The target is bS6, a protein of the small ribosomal subunit in bacteria.

Target sequence: MPAHFTGVSVERSAMRKYELVVLLHPDLEIDVDTPITKIESIITNAGGTVTKKDNWGKRKLAYKIRKQDFAVYVCFDLMVEPAKVAKIENDILLTEEIMRHIIVATTATEPVAEDKKDEKKTDKKEVKEEVEEKEGK

Starting nanobody (VHH) sequence: QVQLQESGGGLVQSGGSLRLSCAASRNIISRLSVGWYRQAPGNQRELVASILRTGSTKYVDSVKGRFTISRDIAENTVYLQMNSLNPEDTAVYYCKGVEIGPRGFGSYWGKGTQVTVSS

Modelled complex:
Amino acid sequence: MPAHFTGVSVERSAMRKYELVVLLHPDLEIDVDTPITKIESIITNAGGTVTKKDNWGKRKLAYKIRKQDFAVYVCFDLMVEPAKVAKIENDILLTEEIMRHIIVATTATEPVAEDKKDEKKTDKKEVKEEVEEKEGK
Amino acid sequence: QVQLQESGGGLVQSGGSLRLSCAASRNIISRLSVGWYRQAPGNQRELVASILRTGSTKYVDSVKGRFTISRDIAENTVYLQMNSLNPEDTAVYYCKGVEIGPRGFGSYWGKGTQVTVSS
């Protein structure tokens, strides 16, 4: 047995970005914060980190889910090891107030550094060579 | 089994006030997040105010500054104080409570109370 396997070796730096969308029972429009906190705990218990969460509100469904015509949509951005995604999904499936979920990997974009707070770098796509105007820079 | 009962509805002149009550059949108000809904004829039922188990409150824009949701844990009751009423506030008002815990999720509706605002 020779050689060495050239496998994977990174451990924590193998984190990847995912988007998780959950559809909550519509009665939870009264209290979205409690299930959001529970989902955050599911993610952190799997070693992940929630980087963003958005409550999209109650929306009408194209077809009934668990006999409901509506759901409360909440979207999470998270970082977690791919091997741990199945644990998150299993814990979500055990959560009665979540009617449906989908989790997908996203294109690797640099996470926003929360401690930097630099919002002015978005418009300098090109060093300003001679091209004035318009394309910005 | 949890039951919610609304009271305090009735007929009131425009500009008047009413206070609705939502009483629970057991001492559980401290464990519920409670919302007041209303449904006018021809419209969908809509949430107008809520108070979370934590005590935090929220209102839709059309009632902000006129309606106040509150609770009295000792009386096991949630209130909706409605001031400066106008005819567009005419509706059946319902309270709903939700409980979210380790054993799962429960929700409870009241039967509704009519509010009629005359001009």
């Amino acid at each position: 047995m020779p050689a060495h396997f050239t496998g994977v070796s990174v451990e924590r730096s193998a984190m990847r970005k995912y988007e998780l969308v959950v559809l909550l029972h519509p009665d939870l429009e009264i209290d979205v914060d409690t299930p959001i906190t529970k989902i955050e705990s599911i993610i952190t218990n799997a070693g992940g980190t929630v980087t963003k969460k958005d409550n999209w509100g109650k929306r009408k469904l194209a077809y009934k889910i668990r006999k409901q015509d509506f759901a409360v949509y909440v979207c999470f951005d998270l970082m977690v090891e791919p091997a741990k995604v199945a644990k998150i999904e299993n814990d979500i499936l055990l959560t009665e107030e979540i009617m449906r979920h989908i989790i997908v990997a996203t294109t690797a974009t640099e996470p926003v550094a929360e401690d930097k707070k630099d919002e002015k770098k978005t418009d300098k796509k090109e060093v300003k060579e001679e091209v004035e105007e318009k394309e910005g820079k | 089994q949890v039951q919610l009962q609304e009271s305090g509805g009735g007929l009131v002149q425009s500009g008047g006030s009413l206070r609705l009550s939502c009483a629970a059949s057991r001492n559980i108000i401290s464990r519920l997040s409670v919302g007041w809904y209303r449904q006018a004829p021809g419209n969908q039922r809509e949430l107008v105010a809520s108070i979370l188990r934590t005590g935090s409150t929220k209102y839709v824009d059309s009632v902000k500054g006129r309606f106040t949701i509150s609770r009295d844990i000792a009386e096991n009751t949630v209130y909706l104080q409605m001031n400066s009423l106008n005819p567009e506030d005419t509706a059946v008002y319902y309270c709903k409570g939700v409980e979210i815990g380790p054993r799962g999720f429960g929700s409870y509706w009241g039967k509704g109370t009519q509010v009629t605002v005359s001009s």

The site is strongly acidic. It centres on target D27, E29, D31 and D33, interspersed with hydrophobic L28 and I30, and extends to H25, T34, K38, E96 and E97. Numbering is sequential along each chain, without an antibody scheme. All structures and binding effects here are computed predictions, and none is measured.

## Variant 1

What happens when the binder takes L to Q at position 52 in CDR2 and G to R at position 104 in CDR3?

Prediction: The variant is a better predicted binder and becomes the running best. Binder Q52 keeps leucine's contact with target D31, and its amide adds a hydrogen bond to D33. Binder R104, like the glycine, only grazes target E96, though its positive charge may suit the acidic surface. Either edit could be responsible.

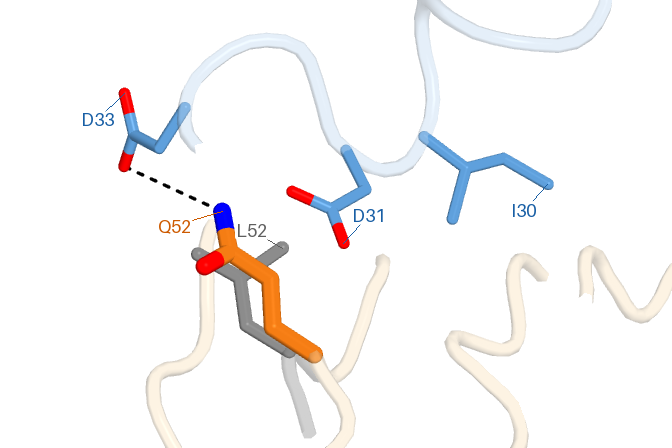
L to Q at position 52 is shown near target I30, D31 and D33, with the old side chain gray, the new one orange and target residues blue. Here and below, any dashes link polar atoms that lie close in one sampled model; the discussion ignores those that don't recur across predictions.

## Variant 2

How do two CDR3 edits fare, P to L at position 102 and R to S at position 104?

Prediction: The pair is predicted to be tolerated, with about the same result, and the running best stays. Binder L102 makes a backbone hydrogen bond to target K38, which proline only brushes. Binder S104 remains marginal, near target E96 and E97. Neither original side chain seems essential here.

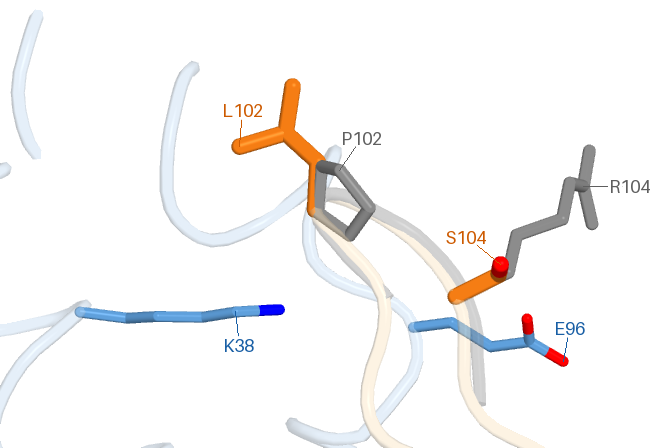
P to L at position 102 and R to S at position 104 appear with target K38 and E96.

## Variant 3

What follows from V to F at position 98 and I to L at position 100, both in CDR3?

Prediction: Modelled binding is far weaker. In the running best, binder V98 rests against target D27, and I100 against target L28, D31 and T34. The variant has no reliable pose. Both edits preserve hydrophobicity, so size or branching may be the problem.

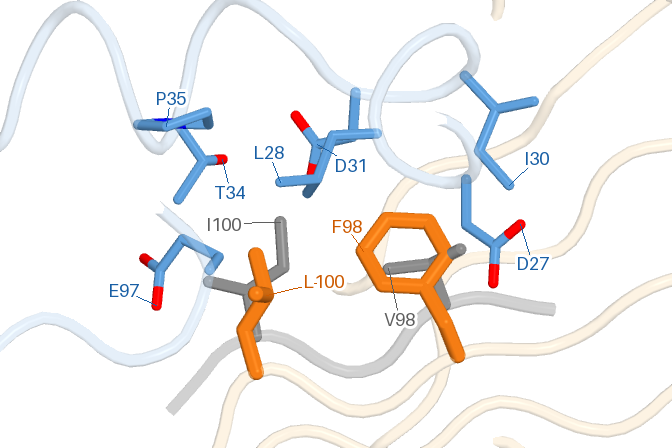
V to F at position 98 and I to L at position 100 are drawn near target D27, L28, D31 and T34.

## Variant 4

What is the effect of G to N at position 35 in CDR1 with S to G at position 107 in CDR3?

Prediction: This variant comes out far behind in the prediction and cannot be placed confidently. Glycine removes the hydroxyl with which binder S107 can hydrogen-bond to target D27. Binder G35 lies at the edge of target I30, where asparagine may not fit.

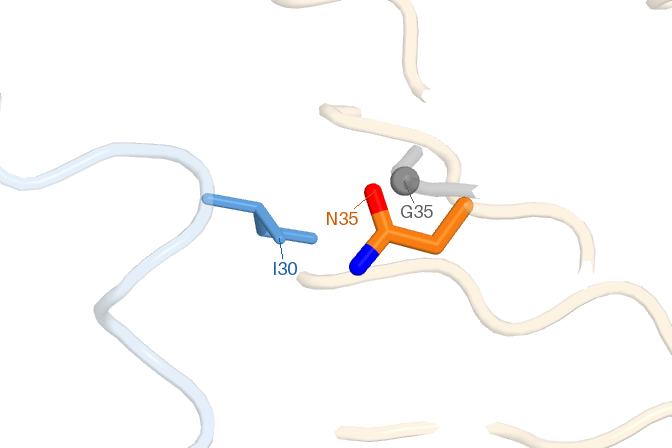
G to N at position 35 is shown beside target I30.

## Variant 5

How does the binder respond to G to K at position 35 and S to N at position 107?

Prediction: It is a much poorer predicted binder, with no dependable pose. Lysine might suit an acidic site, but here it may crowd hydrophobic target I30. Asparagine can donate hydrogen bonds, yet may not reproduce serine's geometry at target D27.

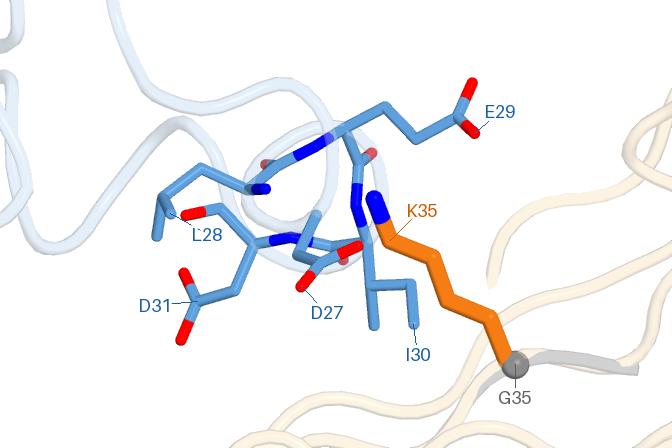
G to K at position 35 is laid onto the earlier design's pose, beside target D27 through D31.

## Variant 6

What do G to T at position 101 and S to D at position 107 do in CDR3?

Prediction: Together they are predicted to be severely damaging, and the pose becomes uncertain. Aspartate plausibly repels target D27, serine's hydrogen-bond partner. Binder G101 bonds to target K38 through its backbone, an arrangement that branched threonine might distort.

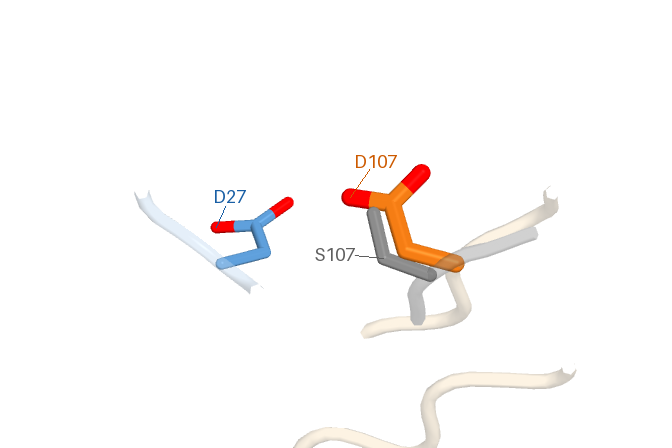
S to D at position 107 is shown with target D27.

## Variant 7

Where does G to R at position 101 with S to G at position 107 leave the design?

Prediction: It scores below the running best. Binder R101 only skims target K38, and G107 only skims target D27, so both hydrogen bonds are gone. The drop is smaller than in variant 4, which also carries G107, suggesting that the accompanying edit matters.

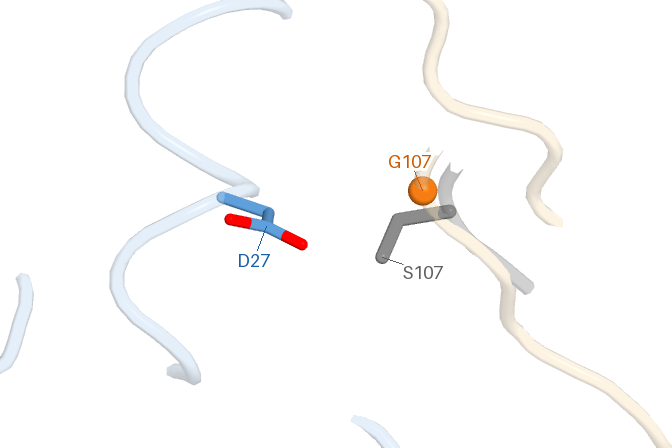
S to G at position 107 appears beside target D27.

## Variant 8

What comes of the CDR3 edits R to S at position 103 and S to Y at position 107?

Prediction: Computed binding is much weaker, and no trustworthy pose emerges. Binder R103 has little contact with target L94 and E96, though its charge may help at a distance. Tyrosine retains a hydroxyl, but its large ring probably cannot occupy serine's place against target D27.

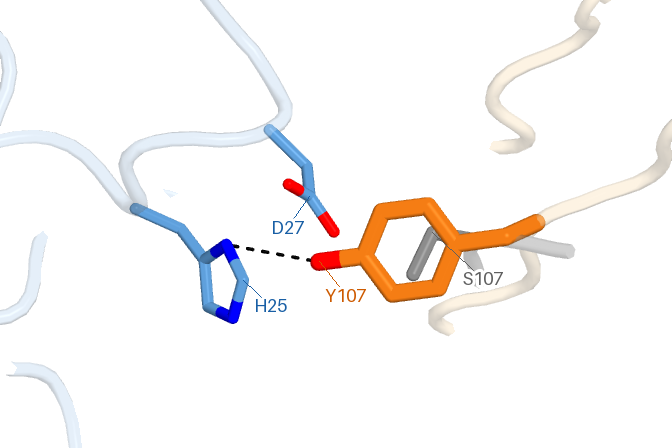
S to Y at position 107 is drawn with target H25 and D27.

## Variant 9

How does G to A at position 35 combine with S to D at position 107?

Prediction: The variant scores far below the running best, without a settled pose. Alanine adds only a methyl group near target I30, while aspartate again puts negative charge by target D27. The parallel with variant 6 suggests repulsion, although neither variant isolates it.

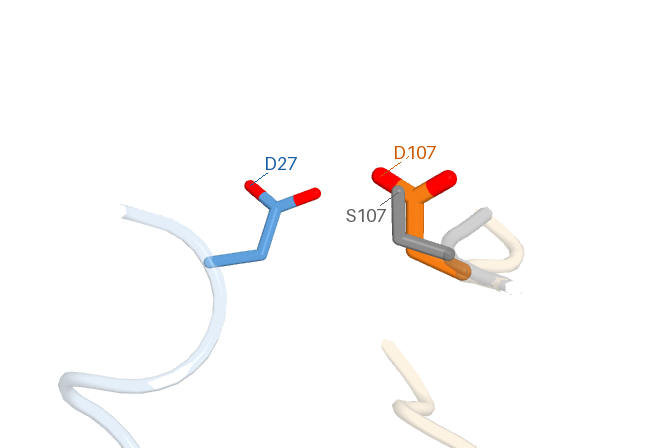
Target D27 is shown alongside S to D at position 107.

## Variant 10

What if CDR3 takes R to L at position 103 and F to N at position 105?

Prediction: Expected binding is weaker. Binder F105 lies against target H25, L28, E96 and E97, with a backbone hydrogen bond to E96. The smaller, polar N105 merely brushes the two glutamates, and L103 stays peripheral. Binder S107 also loses its packing against target D27. New contacts from binder S33 and L47 to target I30 apparently do not compensate.

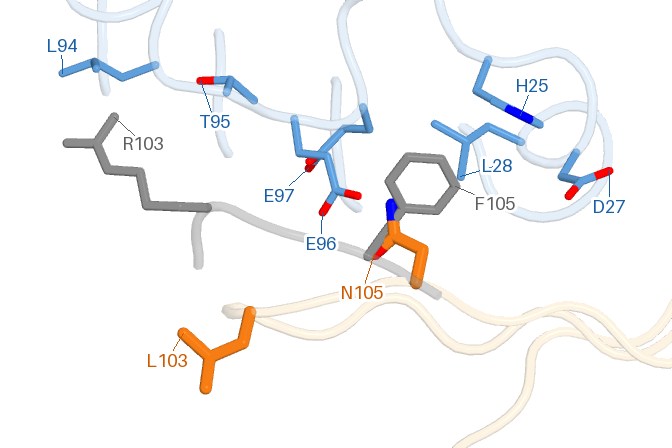
R to L at position 103 and F to N at position 105 appear near target H25, L28, L94, E96 and E97.

## Variant 11

How do G to S at position 101 and F to Y at position 105 compare with the running best?

Prediction: They come out far behind. Binder S101 loses the hydrogen bond to target K38. Binder Y105 keeps target L28 and E97 and gains a hydrogen bond to D27, but gives up H25 and E96. Binder V98 and S107 also stop packing against target D27, suggesting that the loop shifts. A new hydrogen bond can thus accompany a net loss.

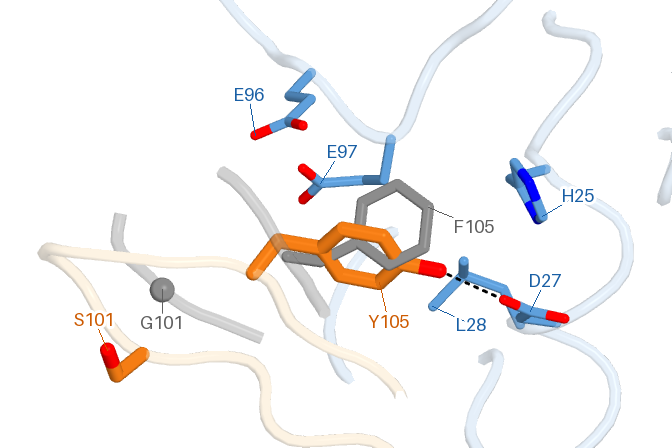
G to S at position 101 and F to Y at position 105 are shown with target H25, D27, L28, E96 and E97.

## Variant 12

What results from S to T at position 56 and T to I at position 57 in CDR2?

Prediction: Modelled binding is stronger, and both edits join Q52 and R104 in the running best. Neither position touches the target consistently before or after, so their contacts do not explain the gain.

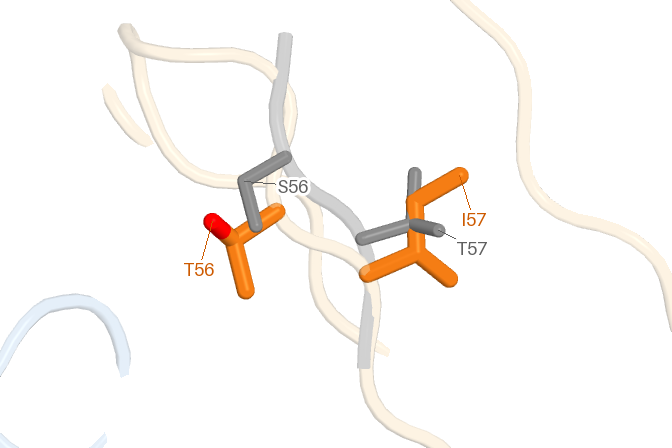
S to T at position 56 and T to I at position 57 are shown, with no target residue close enough to draw.

## Variant 13

What happens with S to K at position 33 in CDR1 and I to Y at position 100?

Prediction: The result is a far poorer predicted binder, with no convincing placement. In the running best, binder S33 hydrogen-bonds to target D31, and I100 fits against target L28, D31 and T34. Both replacements are larger and may overcrowd this region, despite lysine's complementary charge.

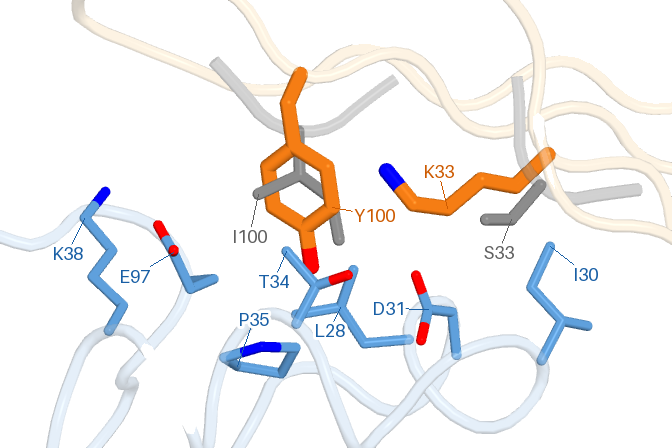
S to K at position 33 and I to Y at position 100 are drawn near target L28, I30, D31 and T34.

## Variant 14

How does the design fare with Q to L at position 52 and R to G at position 104, the starting residues?

Prediction: The reversal is predicted to be highly damaging. Binder Q52 contacts target D31 and D33, whereas L52 contacts I30 and D31. In the running best, binder R104 now forms a salt bridge with target E96, which glycine cannot make. Binder L47, I100 and G101 also lose their links to target E29, D31 and K38, respectively. This supports the pair from variant 1 without separating its members.

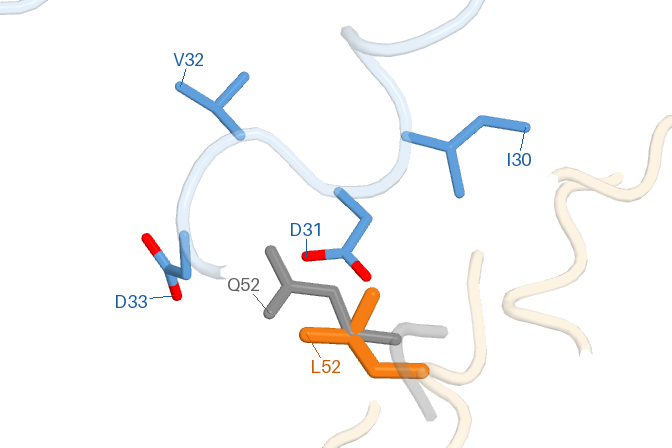
Q to L at position 52 appears with target I30, D31, V32 and D33.

## Variant 15

What is the outcome of S to E at position 33 with G to S at position 101?

Prediction: The variant scores far below the running best, and its pose is unresolved. Glutamate may repel target D31, the hydrogen-bond partner of binder S33. Replacing binder G101 may again disrupt the backbone bond to target K38.

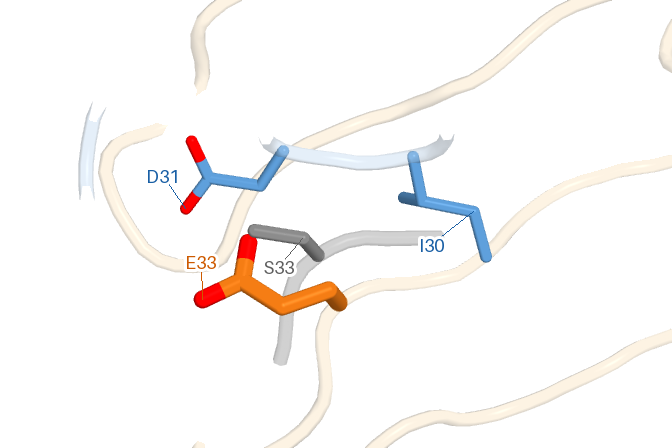
S to E at position 33 is shown beside target I30 and D31.

## The resulting design

The overall best is variant 12, carrying Q52, T56, I57 and R104. Its predicted binding is far stronger than that of the start, with moderate confidence in the modelled interface.

Final sequence: QVQLQESGGGLVQSGGSLRLSCAASRNIISRLSVGWYRQAPGNQRELVASIQRTGTIKYVDSVKGRFTISRDIAENTVYLQMNSLNPEDTAVYYCKGVEIGPRRFGSYWGKGTQVTVSS

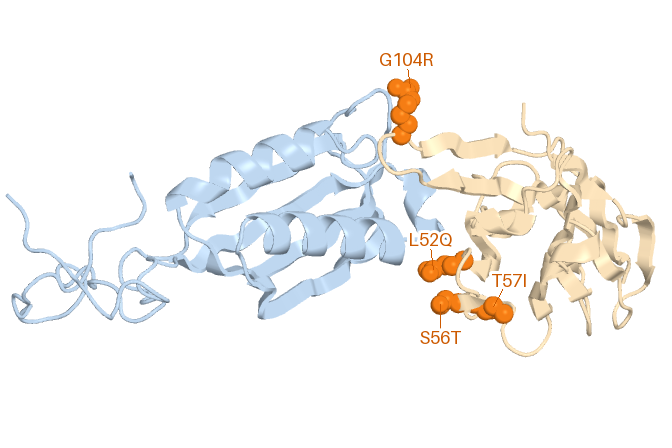
The final complex shows the target in pale blue, the binder in pale orange and side chains that differ from the start as orange spheres.

The predictions favor a binder that meets the target's acids with well-placed polar or positive groups: small S33 at target D31, S107 and K96 at D27, framework Y37 at E29, Q52 at D31 and D33, and R104 at E96. Hydrophobic binder L47, V98, I100 and F105 supply packing, with the last two covering target L28. The backbone of binder G101 and P102 holds target K38.

They disfavor acidic residues at binder positions 33 and 107, added bulk at 33, 35 and 98, and replacement of I100, G101, F105 or S107. Because all edits come in pairs, these preferences are inferences. Overall, the predictions favor complementing the site's negative charge while keeping its small residues' partners and the hydrophobic fit of CDR3 intact on the binder.